The binder covers a largely helical surface of a Gcp-like domain-containing protein from the Patescibacteria group. Two target helices present a mix of hydrophobic and polar side chains, bordered by loops.

Target sequence: MEKNYLFLNTVNKDFPSFIIFNARGDFLFSEKFIPKQENIIEKLKTFFKKSKIKKEGISAILAIEGPGSFSGSRAGVTLANSFNFLFNTPVLGIKDSGDPVKKQIDKNMDKLKKIKASSTAKVYYKYPPNVT

Starting design, an 88-residue minibinder: MVPKEFIEELEKLIEEFEKEEEPSPEITLNFIKEARKIPKKYRKGEDSRGFGEELGQYREAYKEGLVLPEEILEAAKIFLEMLKEFGN

Folding the sequences together gives this model.
Amino acid sequence: MEKNYLFLNTVNKDFPSFIIFNARGDFLFSEKFIPKQENIIEKLKTFFKKSKIKKEGISAILAIEGPGSFSGSRAGVTLANSFNFLFNTPVLGIKDSGDPVKKQIDKNMDKLKKIKASSTAKVYYKYPPNVT
Amino acid sequence: MVPKEFIEELEKLIEEFEKEEEPSPEITLNFIKEARKIPKKYRKGEDSRGFGEELGQYREAYKEGLVLPEEILEAAKIFLEMLKEFGN
């Protein structure tokens, strides 16, 4: 059975907010959340419905921790960690390198396959410096 | 599956904290402490990681002046909404 993964991004506005991808890094379904006009949790719920991929079928999450605005960074971290709490889904938190999202996914694919449910995203504050 | 009592207890704790316009350090640290206890109460023998560990990070950051009470509240509300929408 092929494993599916979820990319979560509330930080980099040039990337999709949600991407489901397979173990080869192929994008299966993606969507962009529009801040201030949409509730992110409702958007995530409809994202799974539209994708027809079950949230229980996500083997691990790759989450952008920052750098970025405070509320953008923390929303994504909390969303990922809530998913971990609910479904025991491992979370790999990363800093946005500025590379294209596909490249960042590919670079982290081996780690994503190895992380355990004890792995969660981290909240970052002063370091690196604020970028807004 | 998240017990209904867990969600209700967390929601009440959040509502009480939200009523504080300028919570004292004692009130803020108590909110974090009480919020961390709820998973342990209802999921005994299971790891309270995820948001529980995140709350521990907020406690330390708050003590260092790196996070505001309303930011901690916002995160807790996101967690609560995730429980309601995805935890049954």
């Amino acid at each position: 059975m092929e494993k599916n993964y979820l990319f979560l991004n509330t930080v980099n506005k040039d990337f999709p907010s949600f991407i489901i991808f397979n173990a080869r890094g192929d994008f299966l379904f993606s969507e962009k959340f529009i801040p201030k006009q949409e509730n992110i949790i409702e958007k995530l719920k409809t994202f799974f419905k539209k994708s027809k991929i079950k949230k229980e079928g996500i083997s691990a999450i790759l989450a952008i921790e920052g750098p970025g605005s405070f509320s953008g960074s923390r929303a994504g971290v909390t969303l990922a960690n809530s998913f971990n709490f609910l479904f025991n889904t491992p979370v790999l938190g990363i800093k946005d390198s500025g590379d294209p999202v596909k490249k960042q996914i590919d670079k982290n694919m081996d780690k994503l396959k190895k992380i355990k449910a004890s792995s969660t995203a981290k909240v970052y504050y002063k370091y690196p410096p604020n970028v807004t | 599956m998240v017990p209904k009592e867990f969600i209700e207890e967390l929601e009440k704790l959040i509502e009480e904290f939200e009523k504080e316009e300028e919570p004292s350090p004692e009130i803020t640290l108590n909110f974090i402490k009480e919020a961390r206890k709820i998973p342990k109460k209802y999921r005994k023998g299971e790891d309270s990681r995820g948001f529980g560990e995140e709350l521990g990070q907020y406690r330390e950051a708050y003590k260092e002046g790196l996070v505001l009470p309303e930011e901690i509240l916002e995160a807790a509300k996101i967690f609560l909404e995730m429980l309601k929408e995805f935890g049954n």

All structures and binding outcomes here are computed predictions, not measurements. Each variant is made from and compared with the template, the best design so far, and its changes carry forward only where stated. Changed residues belong to the binder, and the residues they contact belong to the target.

## Variant 1

With tyrosine in place of both Ile78 and Phe86, predicted affinity falls. Tyr78 loses target Thr78, while Tyr86 hydrogen-bonds to the backbone of target Lys45 but leaves Ile41 and Leu44. Hydroxyl-bearing rings may fit this hydrophobic surface poorly.

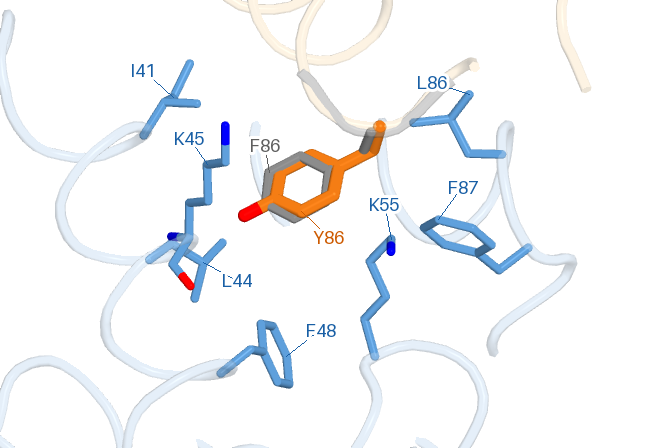
Tyrosine (orange) in place of Phe86 (gray), with target residues in blue, including Ile41, Leu44 and Lys45. In every panel, a dashed line is a polar contact in that particular model; the text goes by what most predictions agree on, which may be fewer bonds.

## Variant 2

Given histidine in place of Glu71, leucine in place of Phe79 and threonine in place of Phe86, expected binding is greatly diminished. His71 still meets target Phe70, but Leu79 trades target Phe85 for Thr78. The small Thr86 gains target Leu86 while losing Ile41, Leu44, Lys45 and Lys55. Lost aromatic packing is a likely cause.

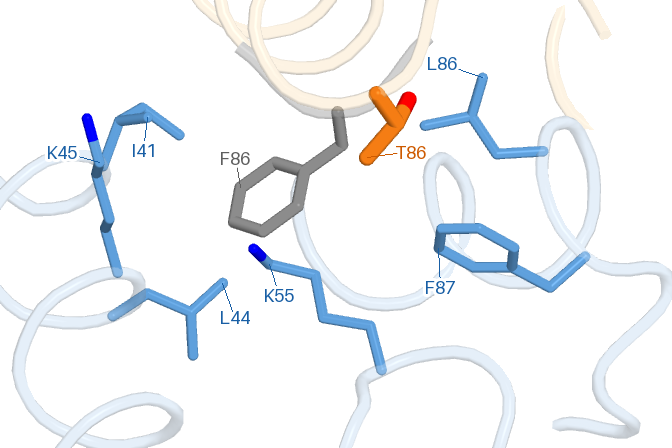
Threonine in place of Phe86, with target Leu44, Leu86 and Phe87.

## Variant 3

With leucine in place of Arg43 and serine in place of Ala61, the binder is predicted to bind much as before. Leu43 rests against target Phe85 without arginine's hydrogen bond to its backbone, while Ser61 adds a bond to target Tyr125. The two may offset each other.

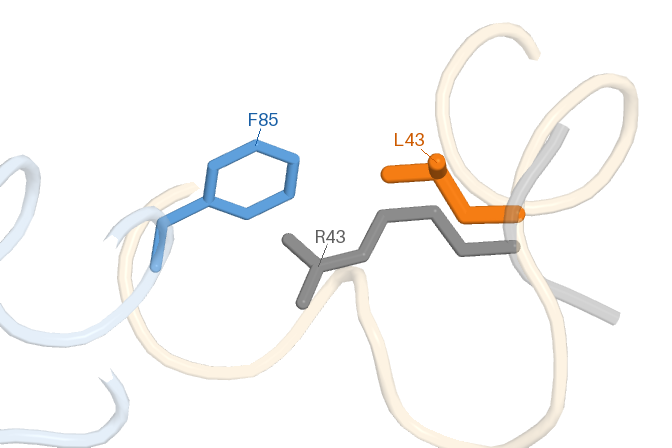
Leucine in place of Arg43, beside target Phe85.

## Variant 4

With lysine in place of Glu54 and isoleucine in place of Leu66, modelled affinity falls sharply. Glu54, in the third helix, hydrogen-bonds to target Thr78 and Asn81; lysine cannot accept such bonds and only lies against Val77. Ile66 keeps target Tyr125, making position 54 the likelier cause.

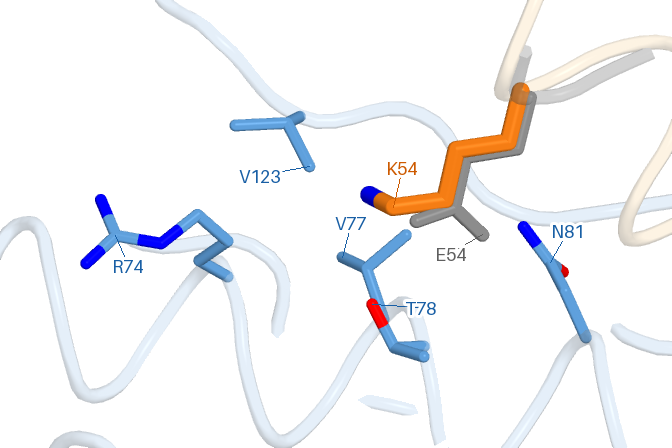
Lysine in place of Glu54, with target Val77, Thr78 and Asn81.

## Variant 5

Given glutamine in place of Val2, isoleucine in place of Met82 and asparagine in place of Glu85, expected binding is essentially unaltered. Gln2 makes no lasting contact. Ile82 loses target Leu44 and Leu86 but keeps methionine's other packing, and Asn85 replaces a salt bridge to target Lys45 with a hydrogen bond. Both seem adequate substitutes.

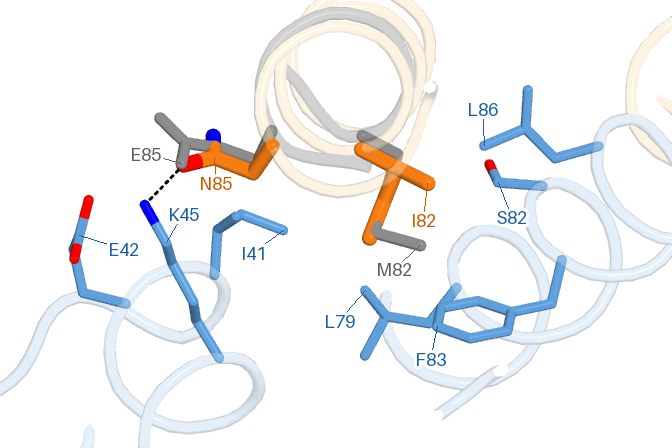
Isoleucine in place of Met82 and asparagine in place of Glu85, with target Ile41, Lys45 and Phe83.

## Variant 6

With serine in place of Glu54 and histidine in place of Leu66, the modelled binder holds about as well as before. Ser54 loses target Thr78 and Val123 but keeps the Asn81 hydrogen bond, and His66 stays against target Tyr125. The retained bond may suffice, though new bonds from binder Ser48 to target Asn88 could compensate.

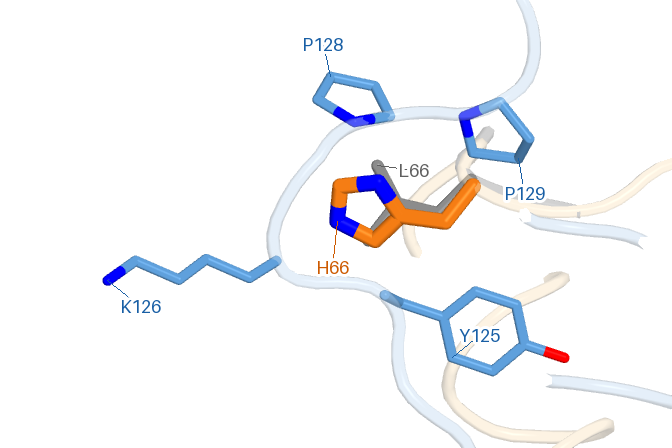
Histidine in place of Leu66, near target Tyr125 and Pro128.

## Variant 7

With histidine in place of Arg49 and tyrosine in place of Leu83, predicted affinity stays about level. His49 exchanges packing with target Ala117 and Ser118 for a hydrogen bond from its backbone to Asn84. Tyr83 covers target Phe85 and Leu86 as leucine does, suggesting room for a ring.

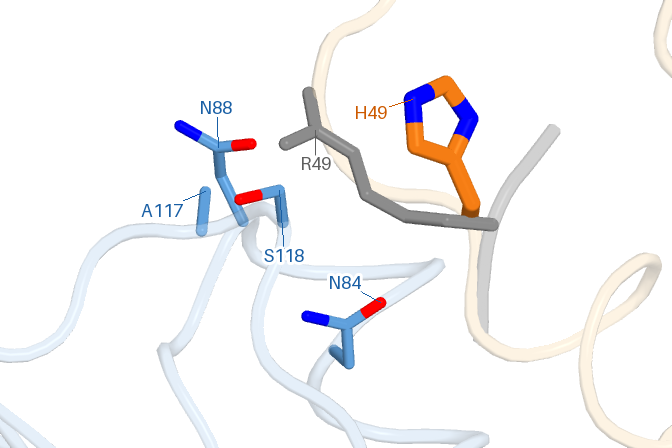
Histidine in place of Arg49, with target Asn84, Ala117 and Ser118.

## Variant 8

Given glycine in place of Arg49, arginine in place of Glu54 and isoleucine in place of Phe86, expected binding is much diminished. Gly49 only grazes the target. Arg54 bonds to target Thr120 and Ala121 instead of Thr78 and Asn81, and Ile86 no longer reaches Ile41 or Leu44. Any of these losses could contribute.

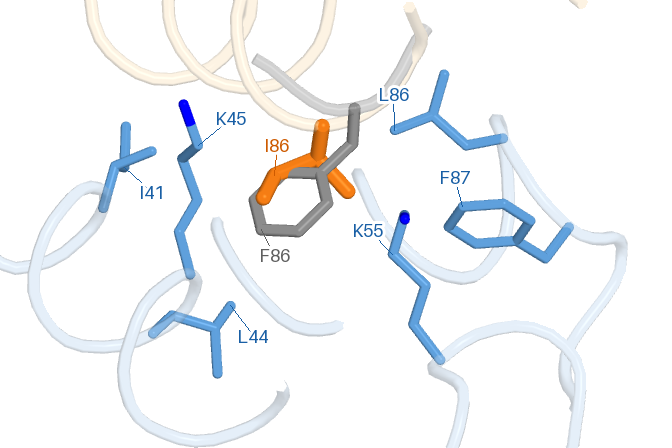
Isoleucine in place of Phe86, with target Ile41, Leu44 and Phe87.

## Variant 9

With proline in place of Arg43 and leucine in place of Ile78, the binder is predicted to bind more avidly. Pro43 leaves target Phe85, which binder Lys44 now contacts. Leu78, in the fourth helix, keeps target Ala75 and Thr78 and adds Ile41 and Leu79. Leucine's shape may fit better, though the altered loop could also help. This becomes the template.

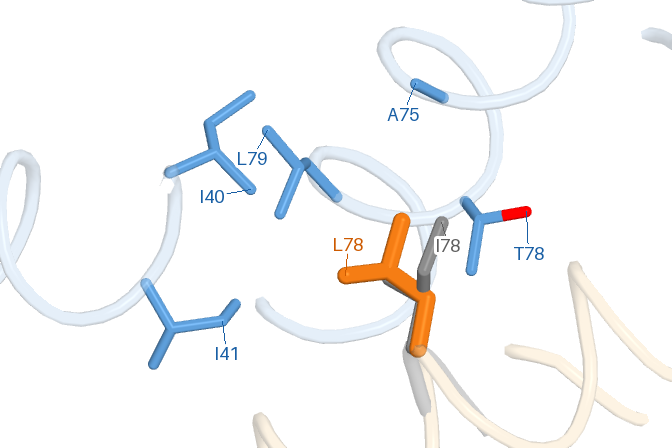
Leucine in place of Ile78, with target Ile41, Ala75, Thr78 and Leu79.

## Variant 10

With leucine in place of Pro39 and tyrosine in place of Glu54, computed affinity drops steeply. Leu39 keeps target Phe85. Tyr54 hydrogen-bonds to target Thr78 and the Arg74 backbone but loses Asn81, again suggesting that this partner matters.

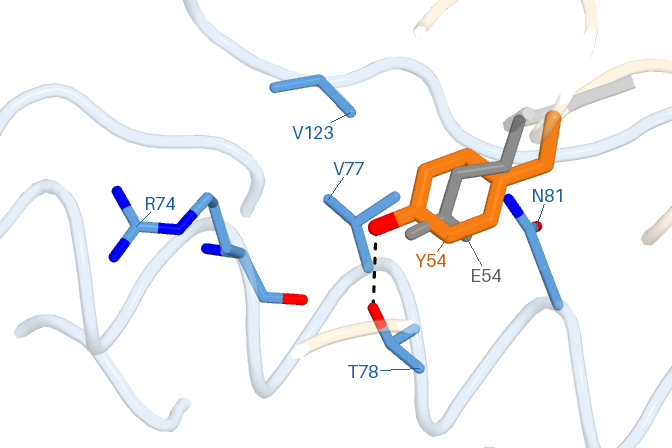
Tyrosine in place of Glu54, with target Arg74, Thr78 and Asn81.

## Variant 11

Given lysine in place of Pro25 and asparagine in place of Gln57, expected binding is improved. Position 25 has no stable target contact either way. The shorter Asn57 keeps target Lys122 but loses a hydrogen bond to the Val123 backbone. Binder Lys44, Ser48 and Phe51 gain contacts with target Phe85, so the benefit may be indirect. This becomes the template.

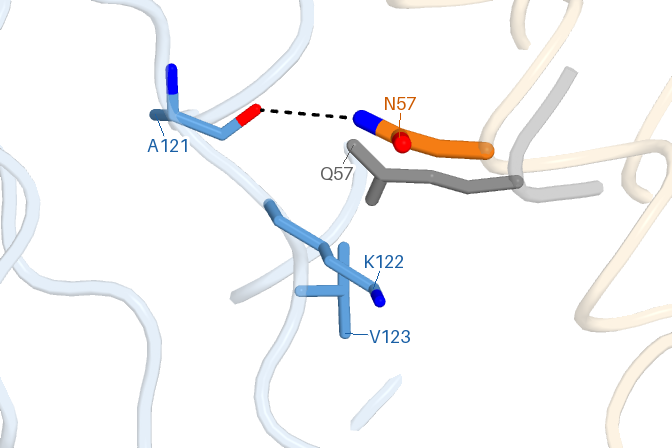
Asparagine in place of Gln57, with target Ala121, Lys122 and Val123.

## Variant 12

With isoleucine in place of Lys44, phenylalanine in place of Val67 and glutamine in place of Met82, the binder is expected to bind far less avidly. Ile44 loses the hydrogen bond to target Phe85, and Phe67 moves from Tyr125 to Arg74. Gln82 bonds to the backbone of target Leu79 but loses Leu44 and Phe83; burying an amide here is probably costly.

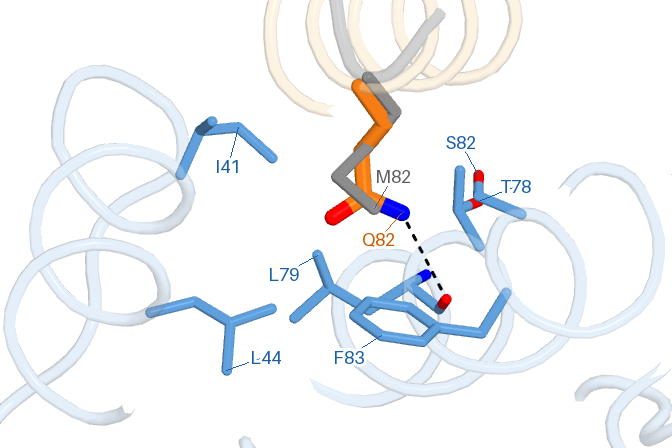
Glutamine in place of Met82, with target Leu44, Leu79 and Phe83.

## Variant 13

With aspartate in place of Asn30, asparagine in place of Glu71 and leucine in place of Ala76, predicted affinity rises. Positions 30 and 76 have no persistent target contact before or after, and Asn71 stays against target Arg74 without glutamate's salt bridge. The contacts do not explain the gain. This becomes the template.

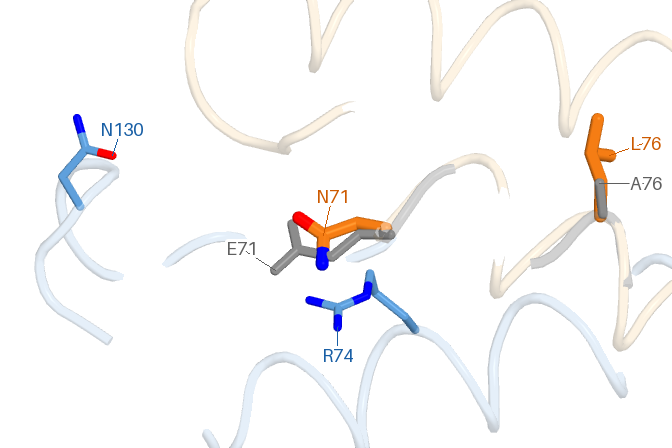
Asparagine in place of Glu71 and leucine in place of Ala76, with target Arg74 and Asn130.

## Variant 14

Given tyrosine in place of Phe6 and arginine in place of Asn71, expected binding is severely diminished. Tyr6 keeps target Phe85, although binder Lys44, Ser48 and Phe51 lose contacts there. Arg71 puts a positive charge where a neutral amide meets target Arg74, making repulsion a plausible cause.

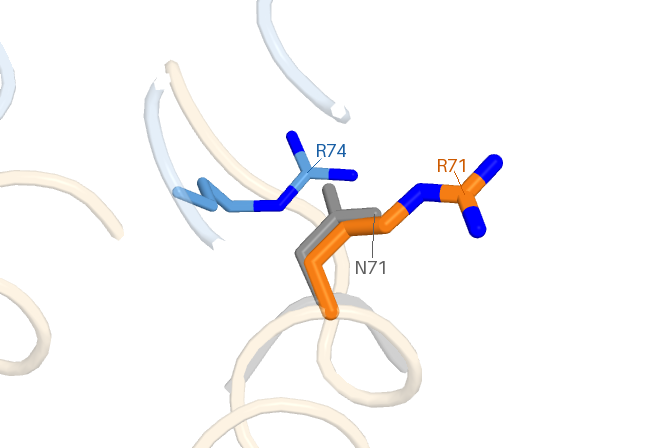
Arginine in place of Asn71, beside target Arg74.

## Variant 15

With histidine in place of Ala75 and threonine in place of Leu78, the modelled binder holds far less tightly. His75 hydrogen-bonds to target Thr78, which alanine only brushes, and binder Glu54 loses its own bond there. The new threonine misses target Ile41 and Ala75. Both competition and lost hydrophobic packing may count.

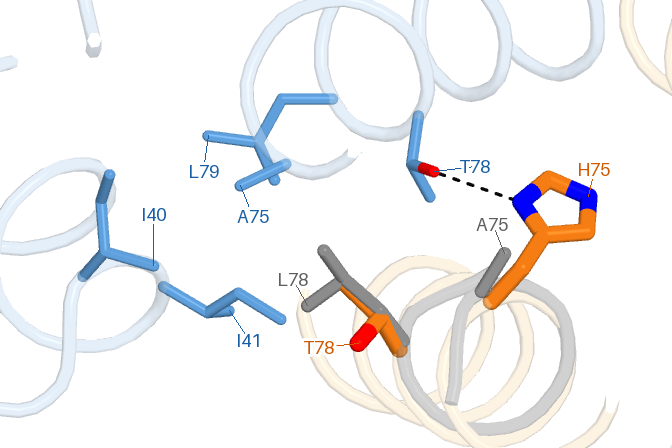
Threonine in place of Leu78 and histidine in place of Ala75, with target Ile41, Ala75 and Thr78.

## Variant 16

With leucine in place of Gly50, threonine in place of Glu54 and tryptophan in place of Phe86, computed affinity falls a long way. Leu50 loses glycine's backbone bond to target Asn84, and Thr54 bonds to neither Thr78 nor Asn81. Trp86 adds target Phe48 and Phe83, but any benefit appears to be outweighed.

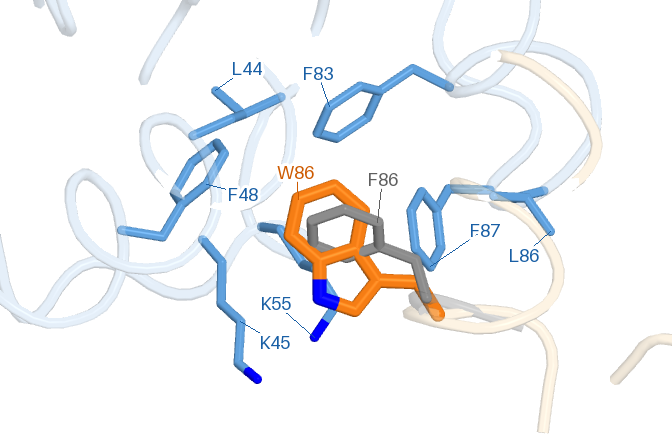
Tryptophan in place of Phe86, with target Phe48, Phe83 and Phe87.

## Variant 17

Given lysine in place of Arg49 and glutamine in place of Asn57, expected binding is diminished. Lys49 keeps target Ser118. In this template Asn57 bonds to the backbone of target Ala121, whereas glutamine returns to Val123. Together with variant 11, this suggests the shorter amide fits better, though neither variant isolates it.

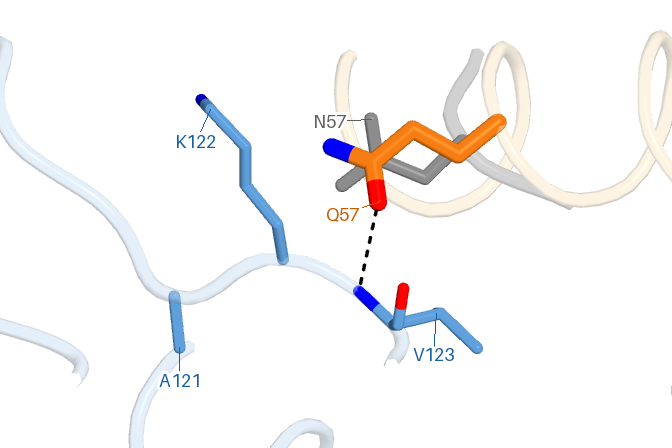
Glutamine in place of Asn57, with target Ala121, Lys122 and Val123.

## Variant 18

With tryptophan in place of both Lys44 and Leu66, the binder is predicted to bind about as before. Trp44 preserves lysine's contacts with target Phe85. Trp66 spreads beyond target Tyr125 to Phe70, Tyr127, Pro128 and Pro129, yet this extra coverage seems to add little.

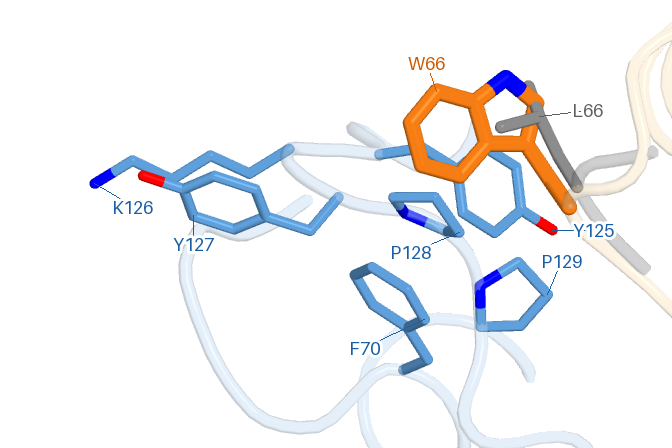
Tryptophan in place of Leu66, with target Phe70, Tyr125 and Pro129.

## The final design and the target's preferences

The best design is variant 13, predicted to bind far better than the start. It carries Lys25, Asp30, Pro43, Asn57, Asn71, Leu76 and Leu78.

Final sequence: MVPKEFIEELEKLIEEFEKEEEPSKEITLDFIKEARKIPKKYPKGEDSRGFGEELGNYREAYKEGLVLPENILEALKLFLEMLKEFGN

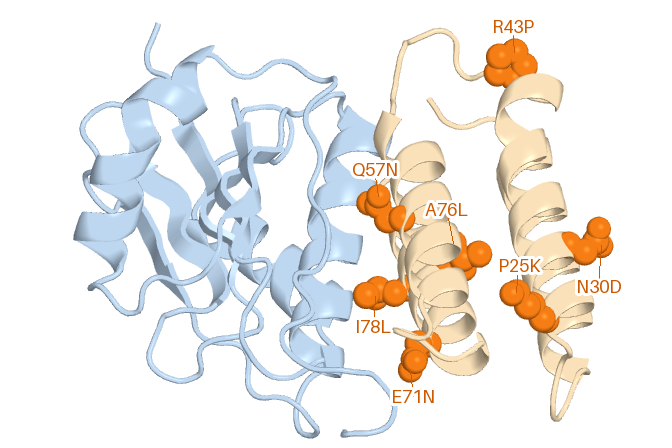
The final complex, with the target pale blue, the binder pale orange and side chains that differ from the start as orange spheres.

Every variant combines changes, so preferences at single positions are inferences. The predictions favor a hydrophobic face on the binder's fourth helix: leucine at 78, methionine or isoleucine at 82, and phenylalanine at 79 and 86, covering the target patch around Ile41, Leu44, Leu79, Phe85 and Phe87. Binder Phe6, Lys44, Ser48 and Phe51 also gather around target Phe85.

Along the third helix, they favor well-placed hydrogen bonds: glycine at 50 to target Asn84, glutamate or serine at 54 to target Asn81, and asparagine at 57 to the backbone of target Ala121. Binder position 66 tolerates varied side chains against target Tyr125.

The predictions argue against polar side chains at binder positions 78 and 82, smaller ones at 86, arginine at 71 beside target Arg74, and any residue at 54 that gives up the bond to target Asn81.